Target, an interleukin-19-like protein from Bufo toads: MRTLFGYPGIVVFWIIRILGSNAIGNQCPVSTDIKEFKRSFEKVKDFLYDKDTITDVTLLKAKVLKHIQPFEQCCFLRNLGNFYVINVFPVLELSPVEQQRVLIHLANSVLSFSKELNKCHTDLRCPCGQQSHTIMKQFKEDYFKISATNAPIKAIGELNILFHWIEKNFLP

Starting binder, a nanobody: QVQLQESGGGLVQPGGSLRLSCAASGDVPRIILMGWYRQSPGKQRELVATIFRSIGLIHVYSVKGRFTISRENAKNAWYLQMNSLKPEDTGVYYCHALDRSFTESWGQGTQVTVSS

Backbone model:
Amino acid sequence: MRTLFGYPGIVVFWIIRILGSNAIGNQCPVSTDIKEFKRSFEKVKDFLYDKDTITDVTLLKAKVLKHIQPFEQCCFLRNLGNFYVINVFPVLELSPVEQQRVLIHLANSVLSFSKELNKCHTDLRCPCGQQSHTIMKQFKEDYFKISATNAPIKAIGELNILFHWIEKNFLP
Amino acid sequence: QVQLQESGGGLVQPGGSLRLSCAASGDVPRIILMGWYRQSPGKQRELVATIFRSIGLIHVYSVKGRFTISRENAKNAWYLQMNSLKPEDTGVYYCHALDRSFTESWGQGTQVTVSS
């Protein structure tokens, strides 16, 4: 009888915790503060407004993101985060040191998030499938069709699309 | 694998300066990010500064402008210049590298002590 009363809160809490995180990748818990992550992006967006001259291309298509199967969402986010850290942030230079400092802070936030997802992948809690591979391949093809000067700016500006999708799928 | 070795730590008075060095060996061409972390007594390891290896135009975030990271890719080395040191900067400083497979490498750490 003590087991029922002594542990019903622990068991119920544990079950509720798992159910509450199923839609946002219950296999890969992340400690990333999404509000702080968005705030870092908003600061970068404030000074990138007039630098993005590409208006007829969208790299992160909301329709495509909406149909990613839940079990592939972690791997997609992992691959996307890795791409930003490897190919996007390293090539973008902003003249004012203050703007560059804000950009590097955002890059470090993406890096921290990506490290958590990469650990999950190594631990077999972030499986990859054909859907995430196909979507990343198309994203990379579209990215490299844009000029080297404009592509990083476009990709960073589209992080608002990613944050909206993360909030709908990964946060309670 | 990449191996990292720090040097340049030591005891310094408040207001002084130190220059930490990190030498990398092994599979160095795969490194994409280089940086410095520190761990103060009783605290978690925190990022101090980072710089991208392949783009010479990406600049360093330093804590409140007192620390500057730089690199010498030809020597497989990067540096942390620490100016206007304060007692709260005391801790173990670790150099850090991230490769294209997202494998992290860490140095053994070098002690920095700022006290009068």
């Amino acid at each position: 009888m003590r087991t029922l009363f002594g542990y019903p809160g622990i068991v119920v809490f544990w079950i509720i915790r798992i159910l509450g995180s199923n839609a946002i990748g219950n296999q890969c818990p992340v400690s990333t503060d999404i509000k702080e992550f968005k705030r870092s992006f908003e600061k970068v967006k404030d000074f990138l407004y007039d630098k993005d001259t590409i208006t007829d291309v969208t790299l992160l298509k909301a329709k495509v993101l909406k149909h990613i199967q839940p079990f592939e969402q972690c791997c997609f986010l992992r691959n996307l985060g890795n791409f930003y850290v490897i190919n996007v942030f390293p090539v973008l230079e902003l003249s004012p040191v203050e703007q560059q400092r804000v950009l590097i802070h955002l890059a470090n936030s993406v890096l921290s998030f990506s490290k958590e997802l990469n650990k999950c992948h190594t631990d077999l809690r972030c499986p990859c499938g054909q859907q995430s591979h196909t979507i990343m391949k198309q994203f990379k093809e579209d990215y490299f069709k844009i000029s080297a000067t404009n592509a990083p700016i476009k990709a960073i500006g589209e992080l608002n699309i990613l944050f909206h999708w993360i909030e709908k799928n990964f946060l309670p | 694998q990449v191996q990292l070795q720090e040097s340049g730590g030591g005891l310094v008075q408040p207001g002084g300066s130190l220059r930490l060095s990190c030498a990398a060996s092994g599979d160095v061409p795969r490194i994409i990010l280089m940086g410095w972390y520190r761990q103060s007594p009783g605290k978690q390891r925190e990022l101090v500064a980072t710089i991208f290896r392949s783009i010479g135009l990406i600049h360093v975030y330093s804590v409140k402008g007192r620390f500057t990271i730089s690199r010498e890719n030809a020597k497989n080395a990067w540096y942390l210049q620490m100016n206007s040191l304060k007692p709260e900067d005391t801790g173990v400083y670790y150099c850090h590298a991230l490769d294209r497979s997202f494998t992290e490498s860490w140095g053994q750490g070098t002690q920095v002590t700022v006290s009068s």

The site is largely helical, with an adjoining loop at target residues 90 to 93. The binder initially places L33 against target L111, its CDR2 loop against P90, and F102 against V85 and I86. Numbering is sequential along each chain, not by antibody convention.

Every structure and binding outcome here is computed; nothing was measured. Each variant is compared with its parent, the best design so far.

With F to W at position 52 and T to I at 103, does the binder become less sticky?

Prediction: No, it becomes stickier. F52 touched target F89 and P90. In a shifted pose, W52 covers V85, P90, A107 and L111 and hydrogen-bonds to N108, although binder E104 loses its salt bridge to K115. Position 103 makes no steady contact, so tryptophan's broad ring and NH donor are the likelier cause. Both mutations carry forward.

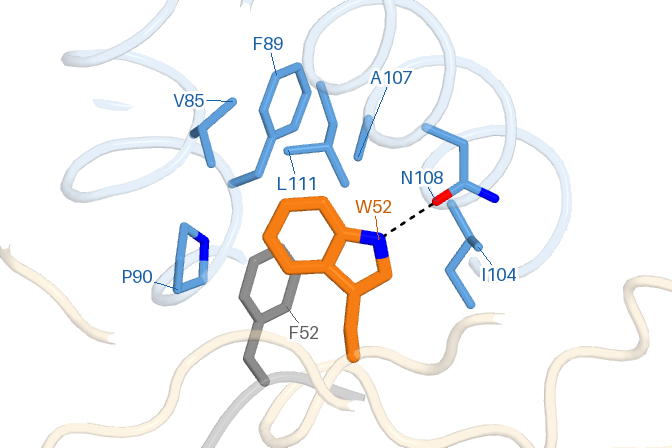
F to W at 52 near target V85, P90 and N108, with the old side chain gray, the new orange and the target blue. Only one of the repeated predictions is pictured each time, with dashes for its possible hydrogen bonds; only those that persist from model to model count as bonds in the text.

Do L to I at position 57, R to Y at 100 and F to W at 102 leave binding intact?

Prediction: Yes, and they improve it greatly. W102 keeps phenylalanine's contacts with target N82, V85 and I86 and adds S114 and K115. Residue 57 still meets target Q100, and binder residue 100 still only grazes I86. The larger ring may help, but the pose also shifts, with binder T50 gaining a hydrogen bond to N108. This becomes the parent.

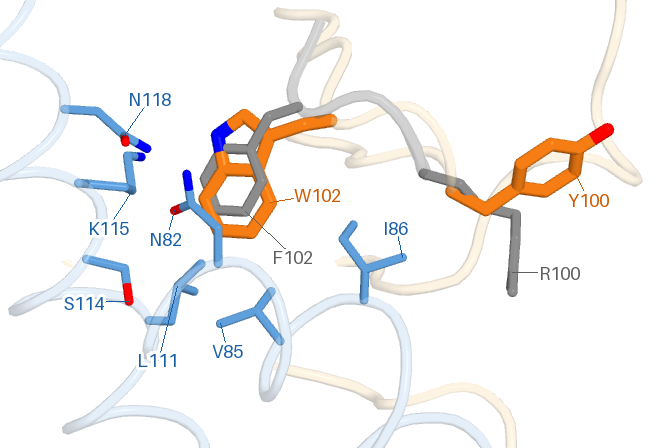
F to W at 102 and R to Y at 100, near target V85, I86 and S114.

Do S to D at position 101 and W to F at 102 make a weaker binder?

Prediction: Yes, much weaker. Residue 101 stays out of steady contact. F102 trades target S114 and K115 for N118, and binder S54 loses a backbone hydrogen bond to P90. Either the smaller ring or the added charge could be responsible.

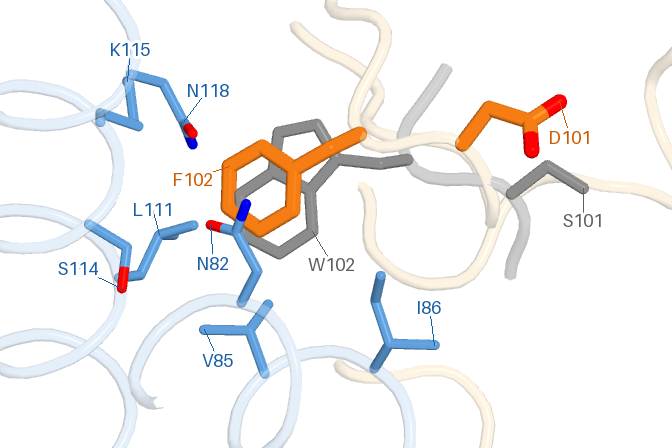
W to F at 102 and S to D at 101, near target I86, S114 and N118.

If W to I at position 52, R to Q at 53 and I to M at 57 were made, would binding suffer?

Prediction: Yes, severely, and no reliable complex emerges. R53 only brushed the target and I57 touched Q100, whereas W52 met six hydrophobic residues and bonded to N108. Isoleucine lacks both its breadth and its donor, making that mutation the main suspect.

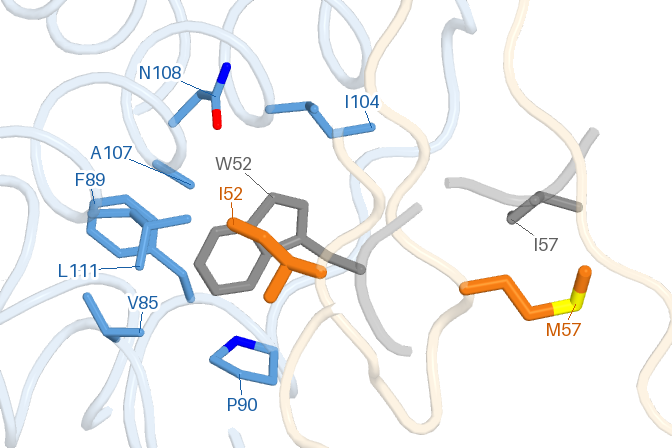
W to I at 52 and I to M at 57, with target F89, I104 and N108.

With T to S at position 50, G to S at 56 and Y to I at 100, is the binder less sticky?

Prediction: Yes, less sticky. Serine 50 keeps the hydrogen bond to target N108 but loses the packing, plausibly for want of threonine's methyl. Residue 56 loses its faint touch on target Q100, and binder residue 100 still skims I86. New bonds from binder S54 to the target's loop backbone evidently do not compensate.

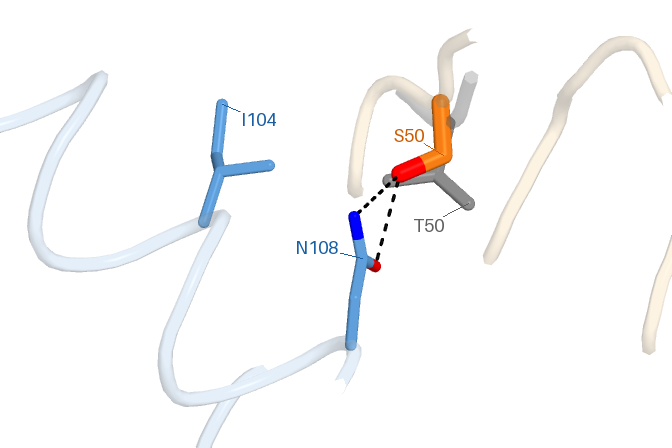
T to S at 50, beside target I104 and N108.

Do L to F at position 33, S to A at 54 and I to V at 57 preserve binding?

Prediction: No, they impair it. F33 rests on target L111 as leucine did. However, A54 loses serine's hydrogen bonds to P90 and its contact with V91, and the shorter V57 no longer reaches Q100. A looser CDR2 is the likely explanation.

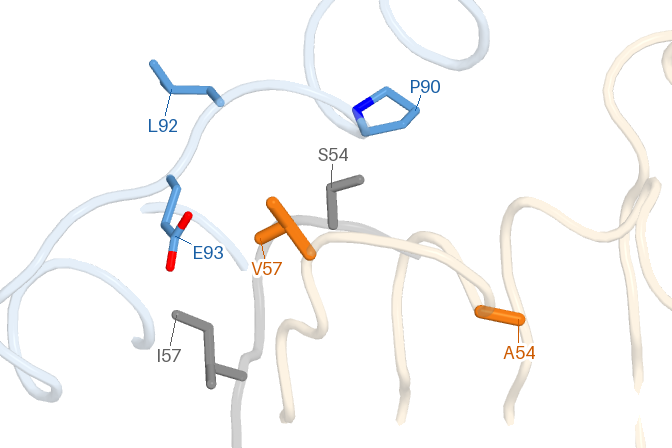
S to A at 54 and I to V at 57 near target P90 and E93, with the parent laid onto the new pose.

Do P to S at position 29, S to V at 54 and I to K at 57 weaken the binder?

Prediction: No, they strengthen it. K57 leaves target Q100 to form a salt bridge with E93. V54 gives up serine's hydrogen bonds but packs against P90 and E93, while binder I55 takes over the backbone bond to P90. Residue 29 has no steady contact. Charge pairing and nonpolar packing may both contribute, and all three mutations carry forward.

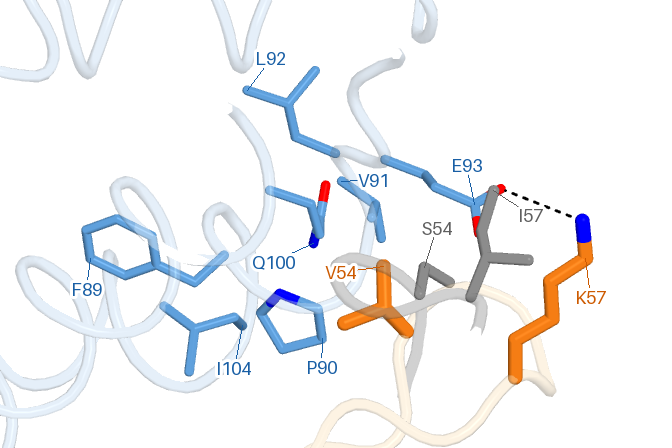
S to V at 54 and I to K at 57, near target P90, E93 and Q100.

Would binding suffer with L to I at position 33, W to F at 52 and W to F at 102?

Prediction: Yes, badly, with no dependable pose. The parent's L33 and both tryptophans all touch target L111. Reshaping all three probably undermines that hydrophobic cluster, and F52 cannot hydrogen-bond to N108 through its ring.

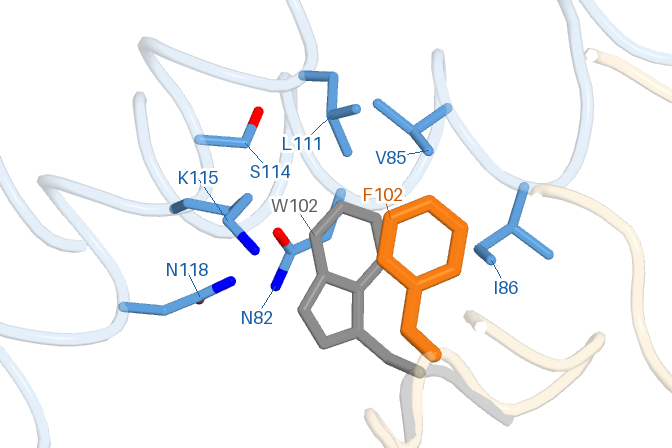
W to F at 102, laid onto the parent's pose near target V85, L111 and S114.

With W to Q at position 52 and E to D at 104, does the binder lose stickiness?

Prediction: Yes, a great deal, and its placement becomes uncertain. Glutamine can donate a hydrogen bond but offers little nonpolar surface to target V85, F89 and L111. The shorter aspartate may also strain the salt bridge that binder E104 makes with K115 in this parent.

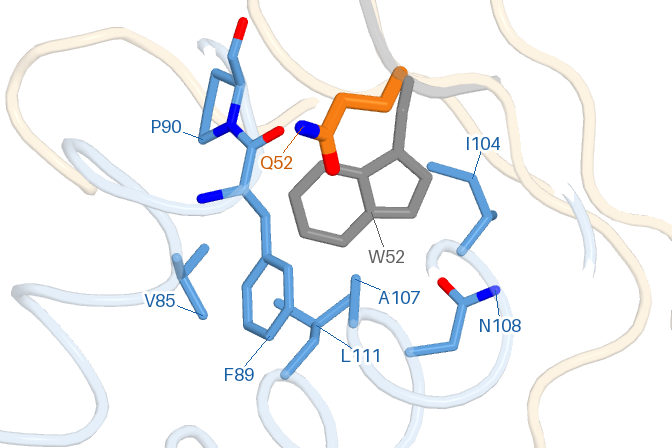
W to Q at 52, laid onto the parent's pose near target F89, N108 and L111.

Do W to D at position 52, I to V at 55 and L to M at 98 leave binding intact?

Prediction: No, they impair it heavily, leaving no trustworthy pose. I55 lay against target V91, and L98 lightly touched V85, I86 and L111. Their replacements are conservative, so the likelier problem is aspartate's charge on the hydrophobic patch W52 covered.

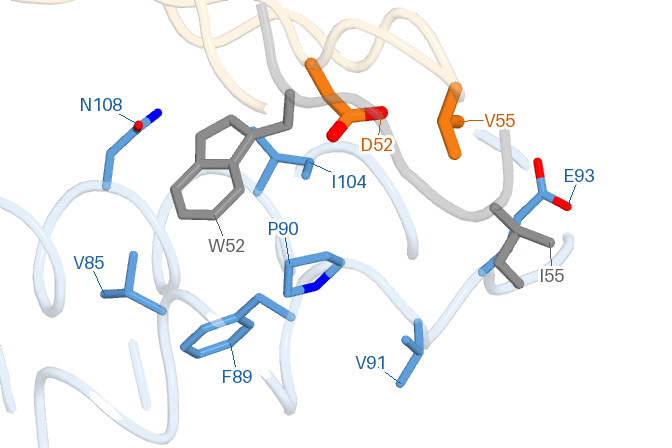
W to D at 52 and I to V at 55, laid onto the parent's pose near target F89 and V91.

Do R to E at position 53, Y to K at 100 and W to F at 102 make a weaker binder?

Prediction: No, binding is about unchanged. Residues 53 and 100 remain marginal, grazing target P90 and I86. F102 exchanges L111 for N118 but retains N82, V85, I86 and S114, so phenylalanine can serve in this setting. The parent stays.

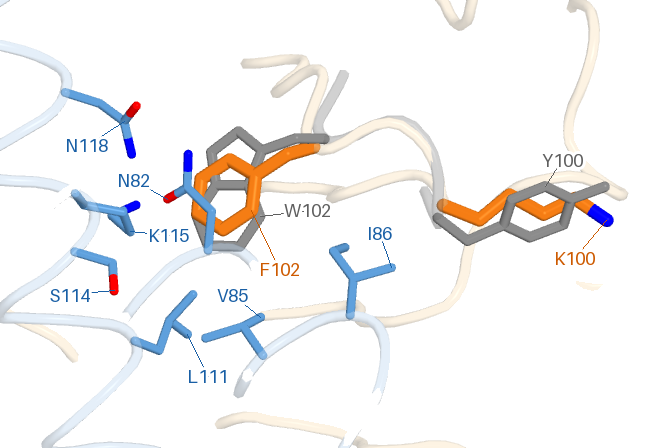
W to F at 102 and Y to K at 100, near target I86, S114 and N118.

If W to P at position 52, V to Y at 54 and D to F at 99 were made, would binding suffer?

Prediction: Yes, greatly; the binder finds no convincing placement. Proline removes the W52 ring and may distort the loop, while tyrosine could crowd target P90 and E93, where valine sat. D99 only brushed I86.

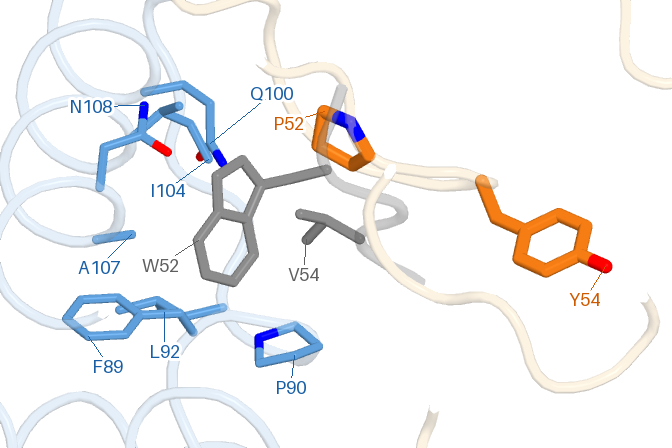
W to P at 52 and V to Y at 54, laid onto the parent's pose near target P90 and N108.

With only Y to K at position 100 and W to F at 102, is the binder less sticky?

Prediction: Yes, far less. K100 still grazes target I86, but F102 loses L111 and S114, and binder H59 lets go of E93 and I104. The same pair held steady alongside R to E at 53, so E53 appears to offset the loss, though its faint contact does not explain how.

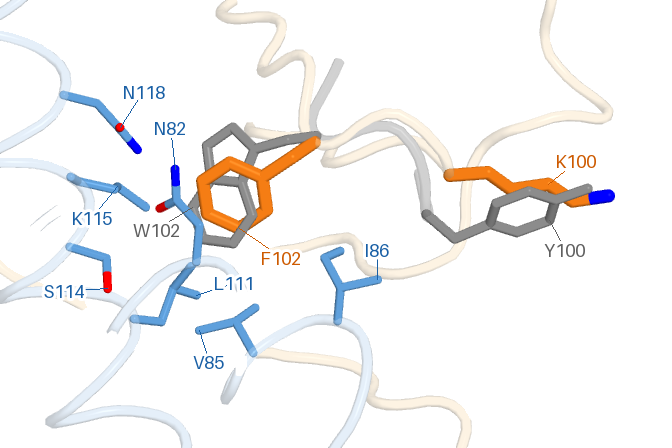
W to F at 102 and Y to K at 100, with target V85, L111 and S114.

Do K to L at position 57, Y to R at 100 and W to F at 102 preserve binding?

Prediction: No, they impair it sharply. Uncharged L57 forfeits the salt bridge to target E93 and only brushes Q100. R100 stays peripheral, and F102 swaps L111 for N118. The pose shifts and binder T50 loses its bond to N108, so the damage probably extends beyond one charge pair.

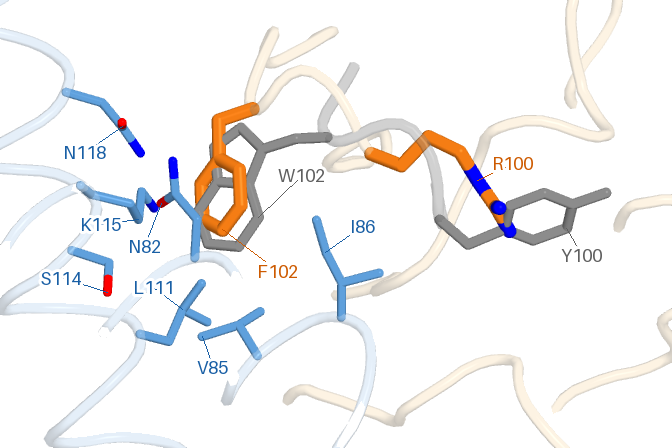
W to F at 102 and Y to R at 100, near target I86, L111 and N118.

Do L to Q at position 33 and L to K at 98 weaken the binder?

Prediction: Yes, drastically, with no reliable pose even though both tryptophans remain. L33 packed against target L111, and L98 skimmed V85, I86 and L111. Polar or charged replacements probably fit poorly beside this nonpolar surface.

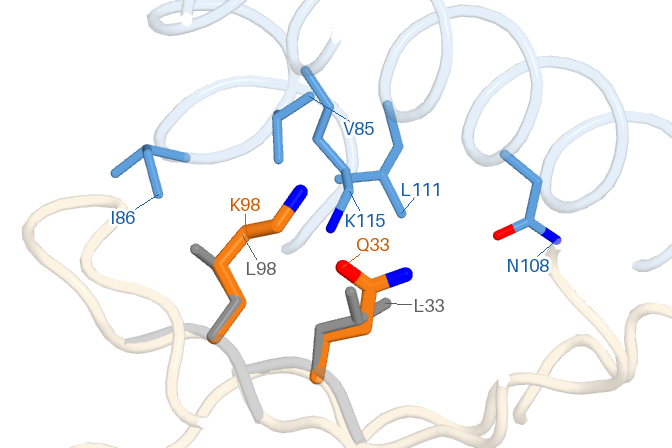
L to K at 98 and L to Q at 33, laid onto the parent's pose near target I86 and L111.

Would binding suffer with W to S at position 52, R to Y at 53 and L to D at 98?

Prediction: Yes, severely, and the complex is left undefined. R53 hardly touched the target, but small serine would uncover the patch beneath W52, and aspartate would bring charge near target V85 and L111. Either could be enough.

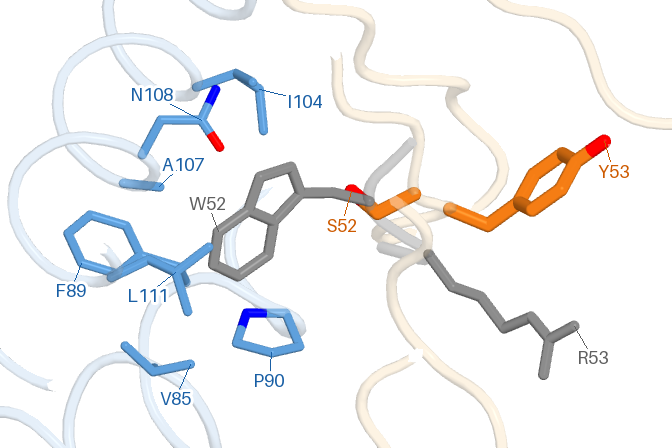
W to S at 52 and R to Y at 53, laid onto the parent's pose near target F89 and P90.

With I to T at position 55 and Y to F at 100, does the binder become less sticky?

Prediction: Yes, much less. F100 grazes target I86 as tyrosine did, but T55 loses both the packing on V91 and the backbone bond to P90. Isoleucine's nonpolar bulk may be what holds the two backbones together.

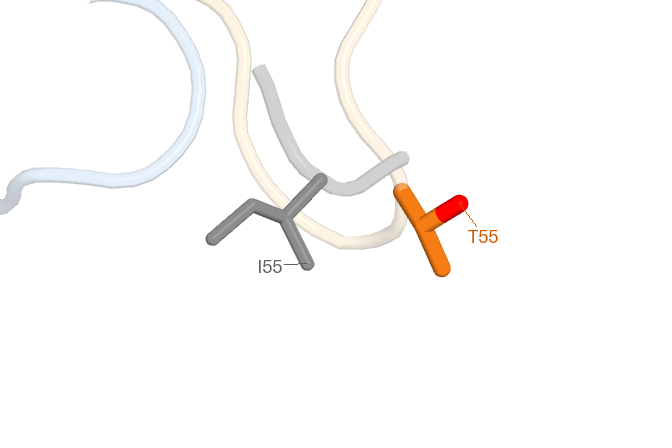
I to T at 55, with the parent laid onto the new pose and no target residue near enough to draw.

Do V to S at position 54 and L to A at 98 leave binding intact?

Prediction: No, they impair it greatly, and no credible pose remains. V54 packed against target P90 and E93, but serine served there in earlier parents. Suspicion therefore leans toward L98, which may support the binder's own loops despite its light target contacts.

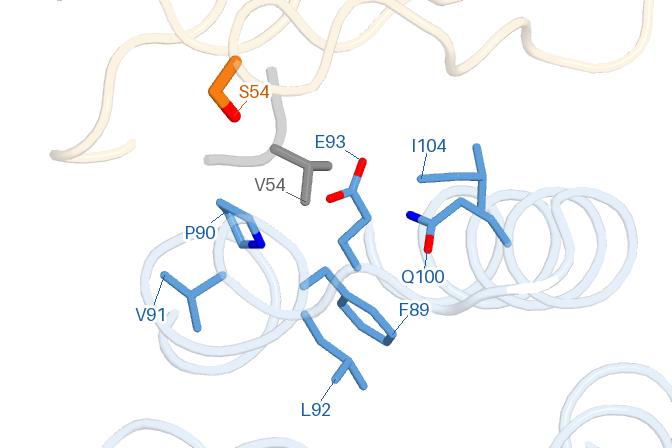
V to S at 54, laid onto the parent's pose near target P90 and E93.

The best design is the variant that introduced S29, V54 and K57, retaining the earlier W52, Y100, W102 and I103. It is predicted to bind far better than the start, with a confidently modelled interface.

Final sequence: QVQLQESGGGLVQPGGSLRLSCAASGDVSRIILMGWYRQSPGKQRELVATIWRVIGKIHVYSVKGRFTISRENAKNAWYLQMNSLKPEDTGVYYCHALDYSWIESWGQGTQVTVSS

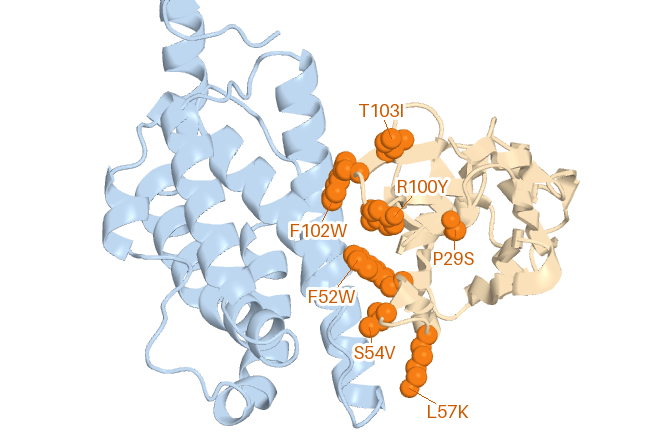
The final complex, with the target pale blue, the binder pale orange and side chains that differ from the start as orange spheres.

For this target, the predictions favor two broad aromatic anchors on the helices. Binder W52 covers target V85, F89, I104, A107 and L111 and hydrogen-bonds to N108; every variant replacing it lost a reliable pose. W102 spans N82, V85, I86, L111 and S114, where phenylalanine held up in only one combination. Leucines at binder positions 33 and 98 are favored beside this patch.

Along the target's loop, the predictions favor nonpolar V54 and I55 against P90 and V91, and a positive K57 opposite E93. Binder T50 supplies another hydrogen bond to N108, and binder E104 a negative partner for K115. They disfavor shrinking the anchors, placing polar or charged groups on the hydrophobic patch, and loosening CDR2's hold on the loop. Because mutations always came in groups, most of these individual preferences remain inferences.